Sequence changes in a nanobody against a bacterial toxin

The target is a toxin from a Gammaproteobacteria bacterium: MKGDGGGDQGDGKGESRSVKWRITVPARRDLAGIWPYTQLRWNAGQADRYLDLLTARIVWLAGNKNLWIVRDDIRDGLFCYGEGRHRIFFTETSGVLTVVRVLHERMDIKRYVK

The starting nanobody, numbered sequentially along its chain, was: QVQLVESGGGLVQAGGSLTLSCVASGRTSSLRGMGWFRQAPGKEREFVAAIRRSDGSTNYADSVKGRFTISRDDAKNTVYLQMNSLKPEETAVYYCAAVLVLIGAMSEDTVDYWGQGTQVTVSS

Predicted structure:
Amino acid sequence: MKGDGGGDQGDGKGESRSVKWRITVPARRDLAGIWPYTQLRWNAGQADRYLDLLTARIVWLAGNKNLWIVRDDIRDGLFCYGEGRHRIFFTETSGVLTVVRVLHERMDIKRYVK
Amino acid sequence: QVQLVESGGGLVQAGGSLTLSCVASGRTSSLRGMGWFRQAPGKEREFVAAIRRSDGSTNYADSVKGRFTISRDDAKNTVYLQMNSLKPEETAVYYCAAVLVLIGAMSEDTVDYWGQGTQVTVSS
Repeated sequence: MKGDGGGDQGDGKGESRSVKWRITVPARRDLAGIWPYTQLRWNAGQADRYLDLLTARIVWLAGNKNLWIVRDDIRDGLFCYGEGRHRIFFTETSGVLTVVRVLHERMDIKRYVK
Repeated sequence: QVQLVESGGGLVQAGGSLTLSCVASGRTSSLRGMGWFRQAPGKEREFVAAIRRSDGSTNYADSVKGRFTISRDDAKNTVYLQMNSLKPEETAVYYCAAVLVLIGAMSEDTVDYWGQGTQVTVSS
């Protein structure tokens, strides 16, 4: 059964068992920076759509554990998923998906993921 | 910098209606959502309603669904909360809130900007 979470935490969105999700402060800061960057390069409408896509993907991932991509090569317990020009980095502990960073695909992952 | 100013609070009889307004000023183009929280005496501040800027979709606390409506006027950088069929337990300070990132419903610890609040008193 899915729930509709709010703010930096909530239930997953999907048909599988609900995995709760949360967003760390650094990840929220990453997301907040994407809108103005995208607006400057394209426009406000495209920035709205892109940020909505990224944020919806996070909720979707919490409901679709089978699609998580393991990145233990970077950090033990790390997962990622690519959306657009960004990669969503997250961990899972005791049924909670925690988004740790949302980084542009060209950024040096090891420098920014902790 | 974003400033939020609420207005429209006051005294109303139970069963009555009241409309709150919140005007945003400053660098408002980066706001992704605006909404309302309330804090009754002796209680924690709780979510009431939010509206997403991109598509105008809304979210409401279960306790107010069907009675409260959030709406916006983008030209005036203003959101409204229409409150109908008010109950005495809805007496509270109502706060406007705005966020730079909106995922799901708005929660208190993700709010980036707060207004100073407007008092709503519902008499029996």

All structures and binding effects described here were computed, and none was measured.

1. R32K/R52Q greatly weakened predicted binding. In the starting design, the binder's Arg32 (CDR1) lay against the target's Trp35 and Leu51 and formed a salt bridge with Asp48, while the binder's Arg52 (CDR2) paired with target Asp52. The mutant could not be placed reliably on the toxin. Both replacements removed guanidinium groups, which suit carboxylates well, but their separate costs are unknown.

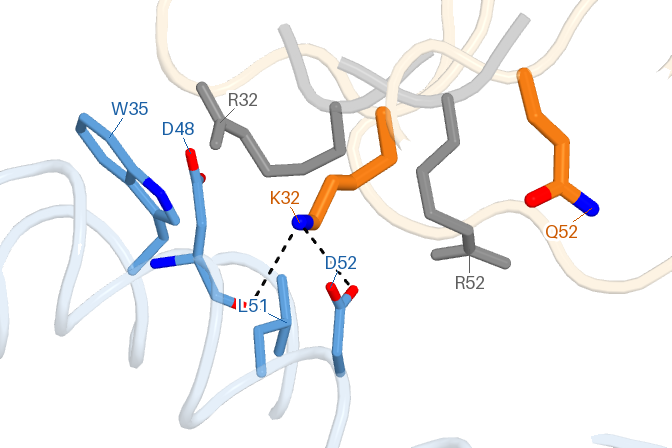
R32K/R52Q, with old side chains in gray, new ones in orange, and target Trp35, Asp48, Leu51 and Asp52 in blue. Each close-up shows one of several predicted models, with close polar atoms joined by dashes; the text follows the consensus of the predictions, so the two can differ.

2. Within CDR3, the L100F/D112Q change sharply decreased predicted affinity. The binder's Phe100 met target Ala32 more fully than leucine had, but neutral Gln112 gave up the aspartate's salt bridge to target Arg28. The nanobody also moved, and its Arg52 lost target Asp52. Either the missing charge or the bulky ring could have been responsible.

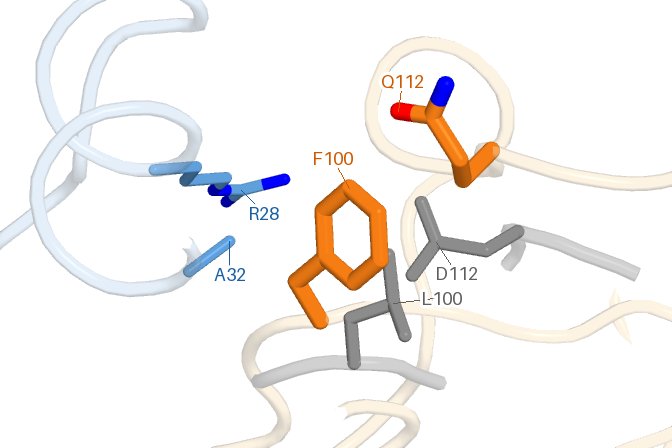
L100F/D112Q beside target Arg28 and Ala32.

3. Due to S30Y/V99D, the modelled interaction was undermined. Tyr30 in CDR1 reached target Pro36 as well as Trp35, and Asp99 in CDR3 turned a marginal contact with target Arg28 into a salt bridge. However, the binder repositioned, pulling its Arg32 off target Trp35 and its Thr110 off target Gly7 and Asp8. The local gains apparently did not repay that disruption.

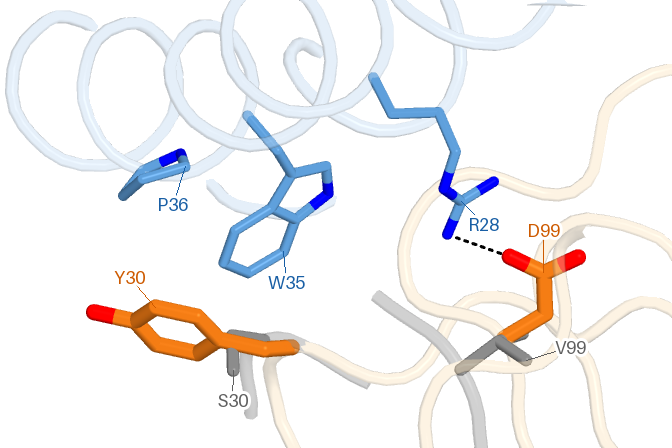
S30Y/V99D with target Arg28, Trp35 and Pro36.

4. Here's what L100K/S107T did to this binder: it kept predicted affinity about the same. In CDR3, Lys100 rested against target Ala32, which leucine had only grazed, and Thr107 lost serine's faint contact with the target's glycine-rich loop. The starting design remained the running best.

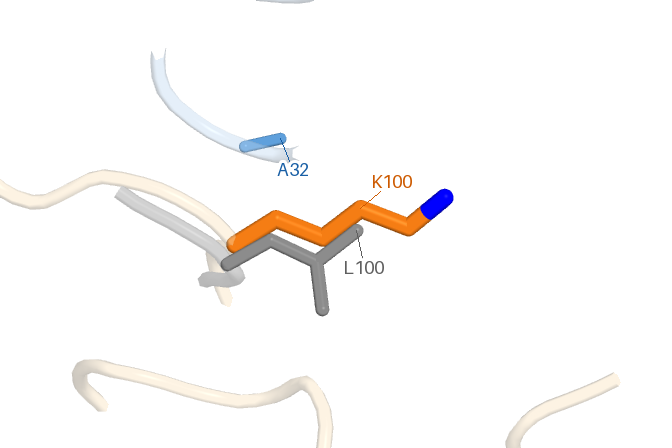
L100K next to target Ala32.

5. The outcome of R52S/I103L was a less stable predicted complex. Leu103 in CDR3 kept isoleucine's contacts with target Trp21, Ile23 and Thr55, whereas the binder's short, neutral Ser52 lost the salt bridge to target Asp52. The binder's Arg32 and Arg53 formed new bridges to the acidic patch without rescuing the mutant. Losing Arg52 is a plausible cause, though it was not tested alone.

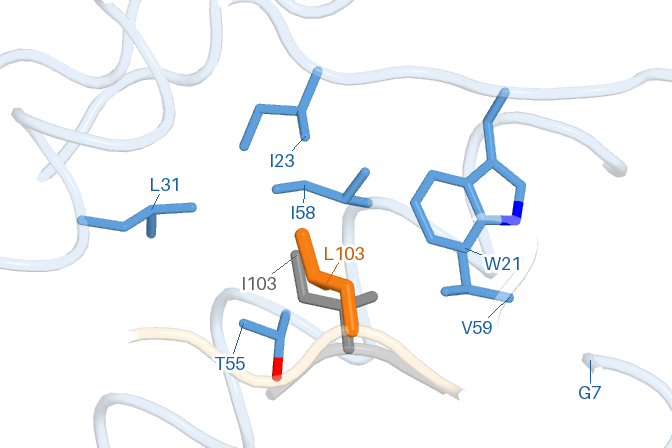
I103L among target Trp21, Ile23, Leu31, Thr55, Ile58 and Val59.

6. Of the running best and the S29T/T110S mutant, neither was clearly the better predicted binder. Thr29 in CDR1 made fuller contact with target Trp35. Ser110 in CDR3 lost threonine's packing against target Gly7, Asp8 and Arg28 but kept the backbone hydrogen bond to Arg28. These differences may have cancelled or simply mattered little, and neither replacement was retained.

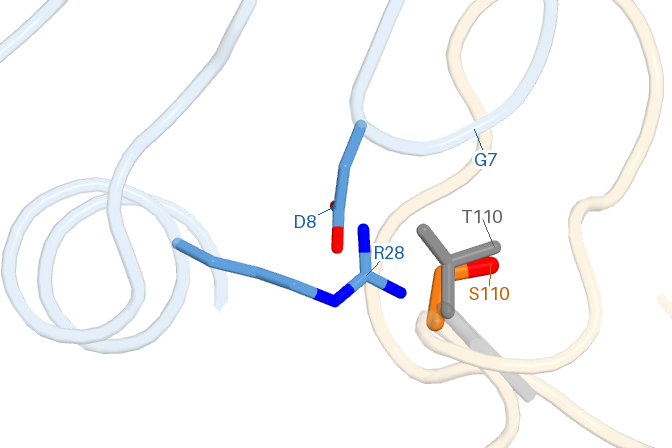
T110S near target Gly7, Asp8 and Arg28.

7. N59H/I103Y weakened predicted binding. Position 59 in CDR2 made no lasting contact before or after. The binder's Tyr103 kept target Trp21 and Thr55 but exchanged Ile23 for Val59, and as the nanobody moved, its Val101 left target Leu31 and Ala32. The aromatic ring was probably a poor fit for the hydrophobic site that isoleucine had occupied.

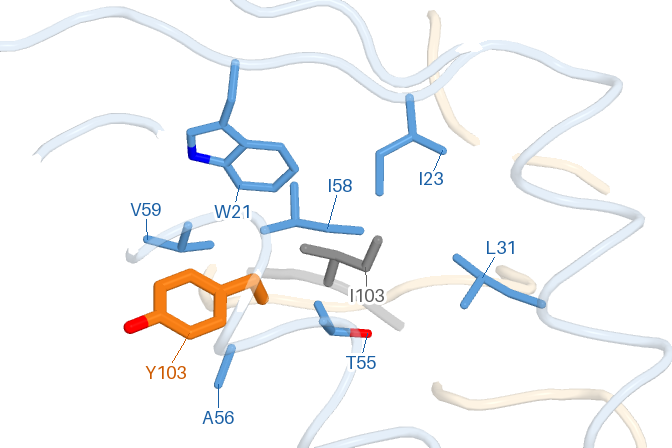
I103Y among target Trp21, Ile23, Leu31, Thr55 and Val59.

8. Within CDR1, the S29T/S30E change increased predicted affinity. The binder's Glu30 spanned target Trp35 and Pro36, where serine had reached only Trp35, while its Thr29 stayed marginal. No new salt bridge appeared, so the longer side chain's packing may have helped, although the replacements were not separated. Tyrosine had made the same contacts in mutant 3, so those alone did not guarantee a gain. This mutant became the running best.

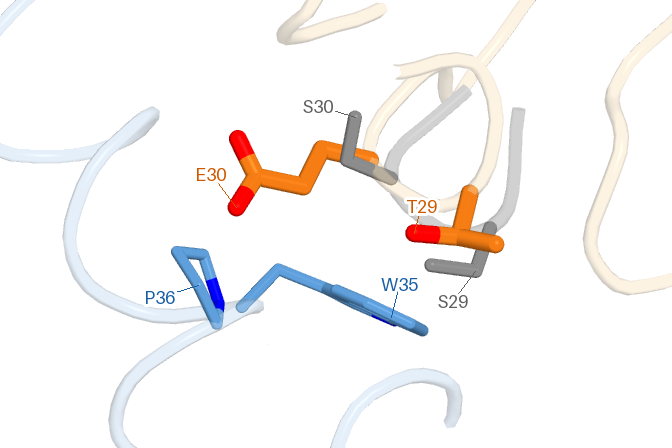
S29T/S30E alongside target Trp35 and Pro36.

9. Due to I103T/S107D, the computed interaction was severely undermined. The binder's Thr103 held target Trp21 and reached Val59 but lost Ile23 and Thr55, and its Asp107, like the serine, found no regular partner. The nanobody settled differently, with its Glu30 leaving target Trp35. A smaller, more polar residue at 103 probably anchored CDR3 less well.

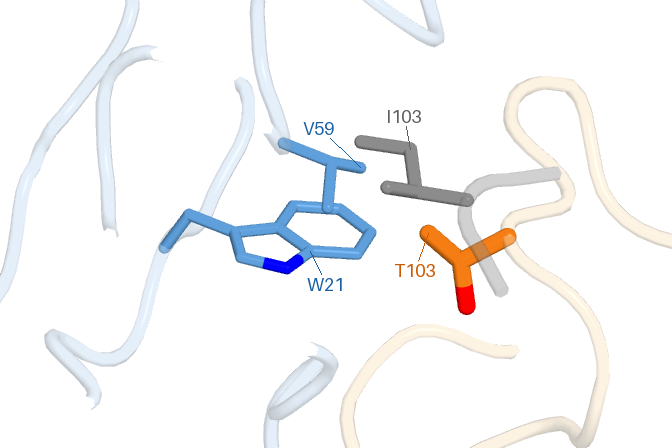
I103T with target Trp21 and Val59, the old binder overlaid on the new pose.

10. N59Q/S107H kept this binder's expected affinity roughly unchanged. The binder's Gln59 stayed out of contact, as asparagine had, while its His107 gained a contact with target Gly6. Merely touching this presumably flexible loop seemed to be worth little, and both replacements were dropped.

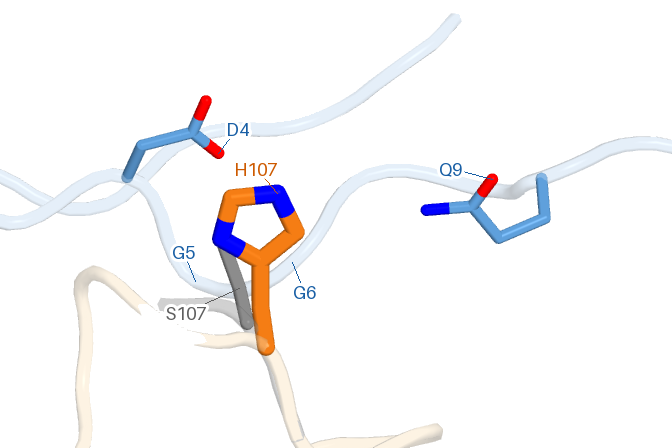
S107H by target Asp4, Gly5, Gly6 and Gln9.

11. The outcome of S107R/T110Y was a more stable modelled complex. With the binder repositioned, its Arg107 hydrogen-bonded to the backbone of target Gly5 and Trp21, where serine had held nothing. Its Tyr110 extended beyond threonine's partner, target Arg28, to cover Trp21, Arg22 and Ile23, and hydrogen-bonded to the Ile23 backbone. Long side chains with polar tips seemed well suited to reaching this strand's backbone. Both replacements were carried forward.

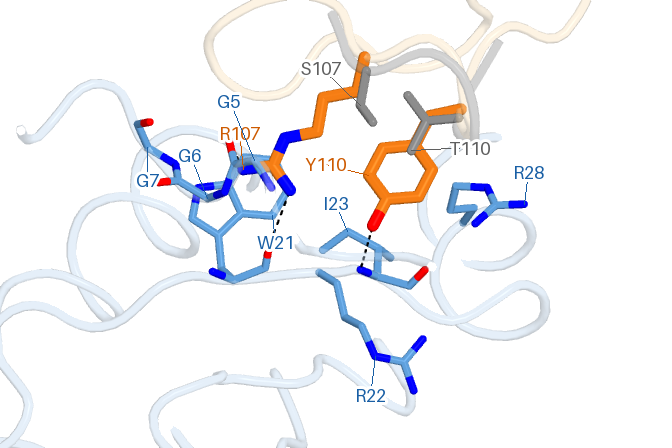
S107R/T110Y with target Gly5, Gly6, Trp21, Arg22, Ile23 and Arg28.

12. Between the running best and the R107H/Y110H mutant, the prediction favored neither. The binder's His107 traded arginine's contacts for packing and a hydrogen bond to the backbone of target Asp4. Its His110 lost the bond to target Ile23 but still lay against Trp21, Ile23 and Arg28, and bonded to Arg28 through its own backbone. Histidine's polar ring apparently offered adequate substitutes, and the running best stood.

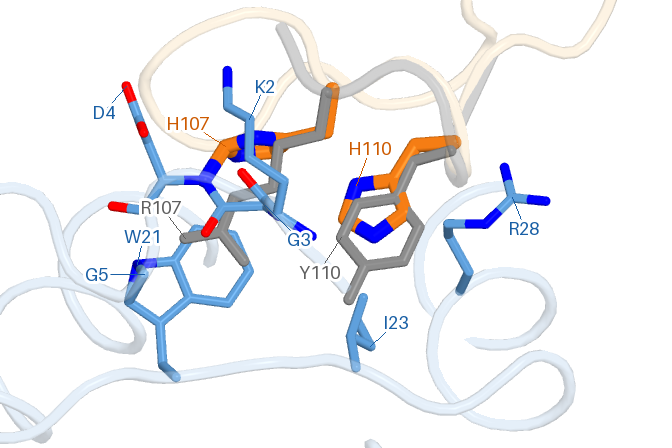
R107H/Y110H with target Asp4, Gly5, Trp21, Ile23 and Arg28.

13. I103S/Y110R weakened predicted binding drastically. The binder's Ser103 kept none of isoleucine's hydrophobic contacts, and its Arg110 engaged only target Trp21. The rearrangement reached CDR1, where Glu30 and Arg32 both came off target Trp35. Removing a nonpolar anchor and an aromatic ring together probably left CDR3 unable to hold the original orientation.

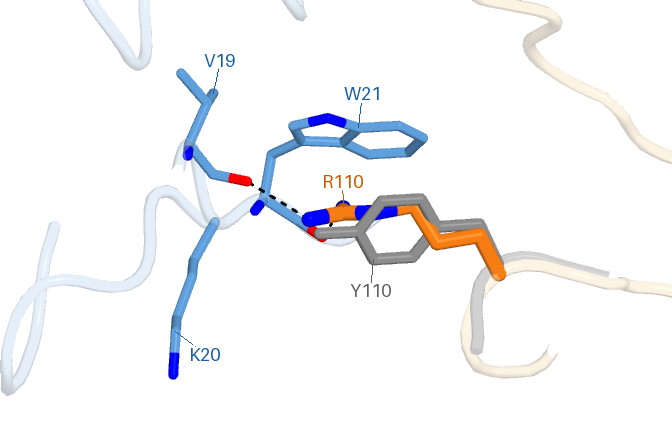
Y110R near target Val19, Lys20 and Trp21, the old binder superposed on the new pose.

14. Within the binder, the S54T/L100I change greatly decreased computed affinity. Thr54 in CDR2 preserved serine's contact with target Asp48 and its hydrogen bond to Asp52, and Ile100 in CDR3 still met target Ala32. The binder's Glu30 lost target Pro36, but the contacts do not explain so large a drop. Both new residues branch at the beta carbon, which might have strained the loops.

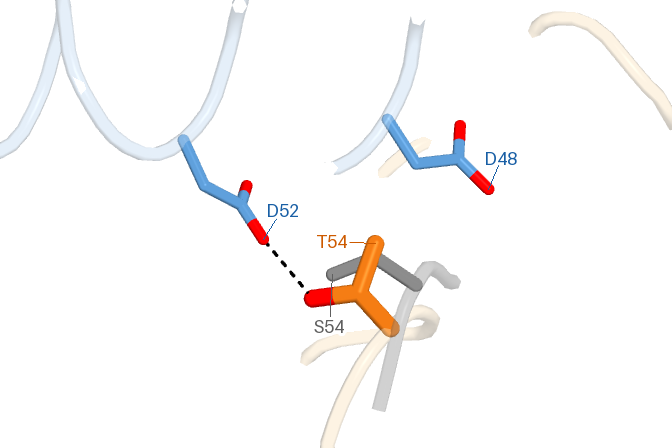
S54T facing target Asp48 and Asp52.

15. Due to I103L/Y110D, the predicted interaction was badly undermined. The binder's Asp110 formed a salt bridge with target Arg28 but gave up tyrosine's contacts along the Trp21 to Ile23 strand. In the altered orientation, the binder's Leu103 and Arg107 lost target Trp21 too. A new charge pair was apparently poor compensation for loosening the hold on that strand.

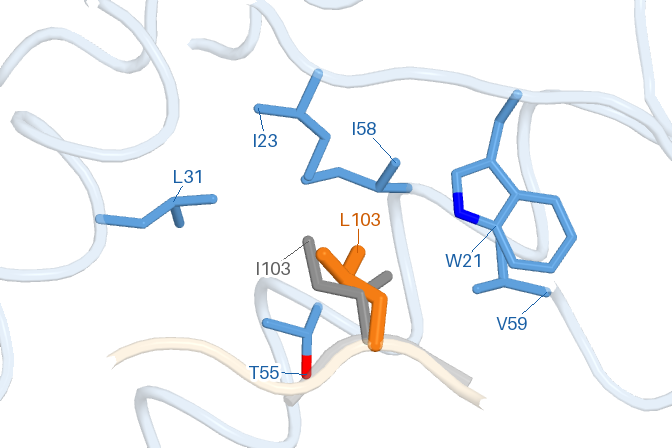
I103L with target Trp21, Ile23, Leu31, Thr55, Ile58 and Val59.

16. Here's what R107S/Y110F did: it lowered predicted affinity. The binder's Ser107 lost all of arginine's contacts, and its Phe110 stayed against target Ile23 and Arg28 but lacked the hydroxyl for bonding to the Ile23 backbone. The nanobody also moved, separating its Ile103 from target Ile23. This suggests that hydrogen bonds to the target backbone mattered, without showing which position mattered more.

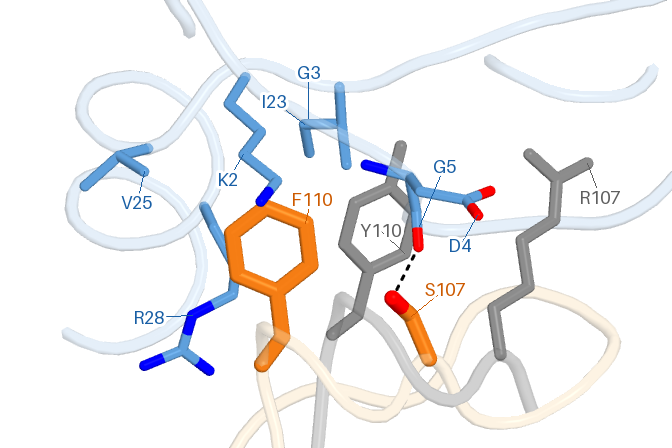
R107S/Y110F with target Gly3, Asp4, Gly5, Ile23 and Arg28.

17. The outcome of T29A/L102P was a stabilized complex in the prediction. Ala29 in CDR1 sat against target Trp35, which threonine had only brushed, while Pro102 in CDR3 remained peripheral, like the leucine. Nearby, the binder's Ile103 gained target Val59, and its Arg107 gained a hydrogen bond to the backbone of target Gly3. Proline may have stiffened CDR3 in a useful shape, though alanine could equally have contributed. Both were kept.

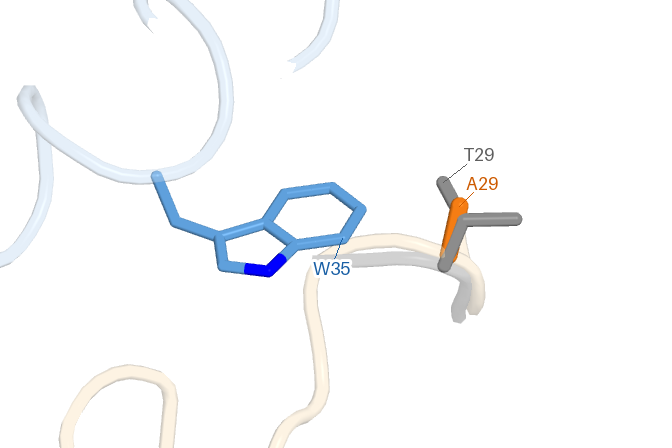
T29A beside target Trp35.

18. Of the running best and the E30Y/G104P mutant, the better predicted binder was the running best. The binder's Tyr30 covered target Trp35 and Pro36 just as glutamate had. Pro104 in CDR3, replacing a glycine that skimmed target Trp21, met target Val59, but the binder shifted and its Ile103 lost target Thr55 and Ile58. Restricting the backbone here may have displaced that anchor, although tyrosine cannot be cleared.

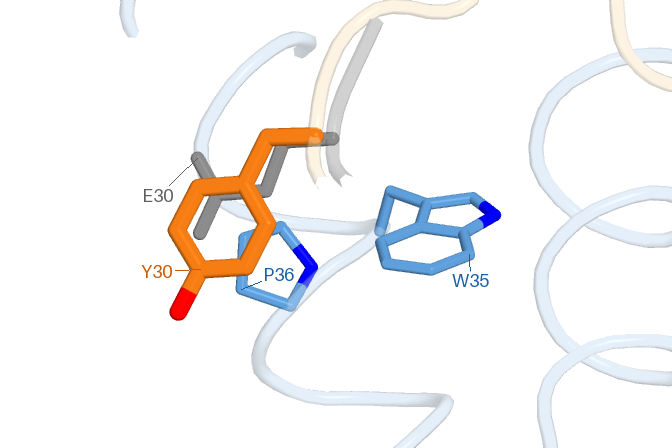
E30Y against target Trp35 and Pro36.

The best design overall was mutant 17, which carried S29A/S30E/L102P/S107R/T110Y and was predicted to bind far better than the start, with a confidently modelled interface: QVQLVESGGGLVQAGGSLTLSCVASGRTAELRGMGWFRQAPGKEREFVAAIRRSDGSTNYADSVKGRFTISRDDAKNTVYLQMNSLKPEETAVYYCAAVLVPIGAMREDYVDYWGQGTQVTVSS

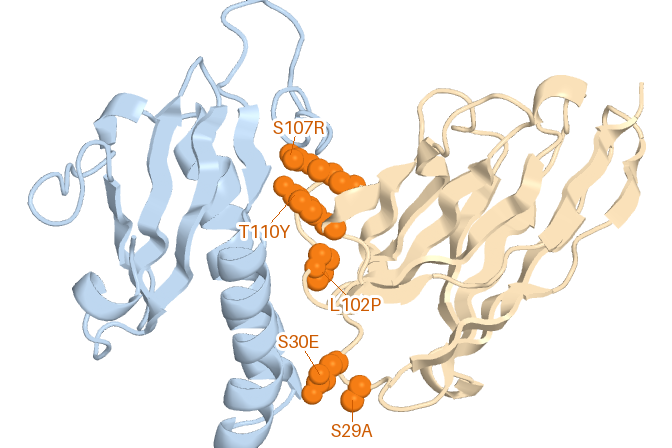
The whole final complex, with the target in pale blue, the binder in pale orange and side chains that differ from the start as orange spheres.

Against this toxin, the predictions favor a CDR3 with a branched hydrophobic anchor, Ile103, set among target Trp21, Ile23, Thr55, Ile58 and Val59. The binder's Leu100 and Val101 add nonpolar contact around target Leu31 and Ala32. Binder positions 107 and 110 do best with side chains that both pack and hydrogen-bond: arginine reaching the backbone of target Gly3 and Trp21, and tyrosine reaching that of target Ile23. A pair of histidines did about as well.

On the target's helices, the predictions favor keeping the binder's Arg32 and Arg52, along with its small polar Ser54, opposite target Asp48 and Asp52. The binder's compact Ala29 and longer Glu30 cover target Trp35 and Pro36, and its Pro102 may help by shaping CDR3.

The predictions argue against removing those arginines, replacing the binder's Ile103, or putting aspartate or arginine at its position 110. Tyr30, Pro104, L100F/D112Q and the seemingly conservative S54T/L100I also appeared only in binders predicted to be weaker. Because every mutant carried paired replacements, these preferences for individual positions remain inferences.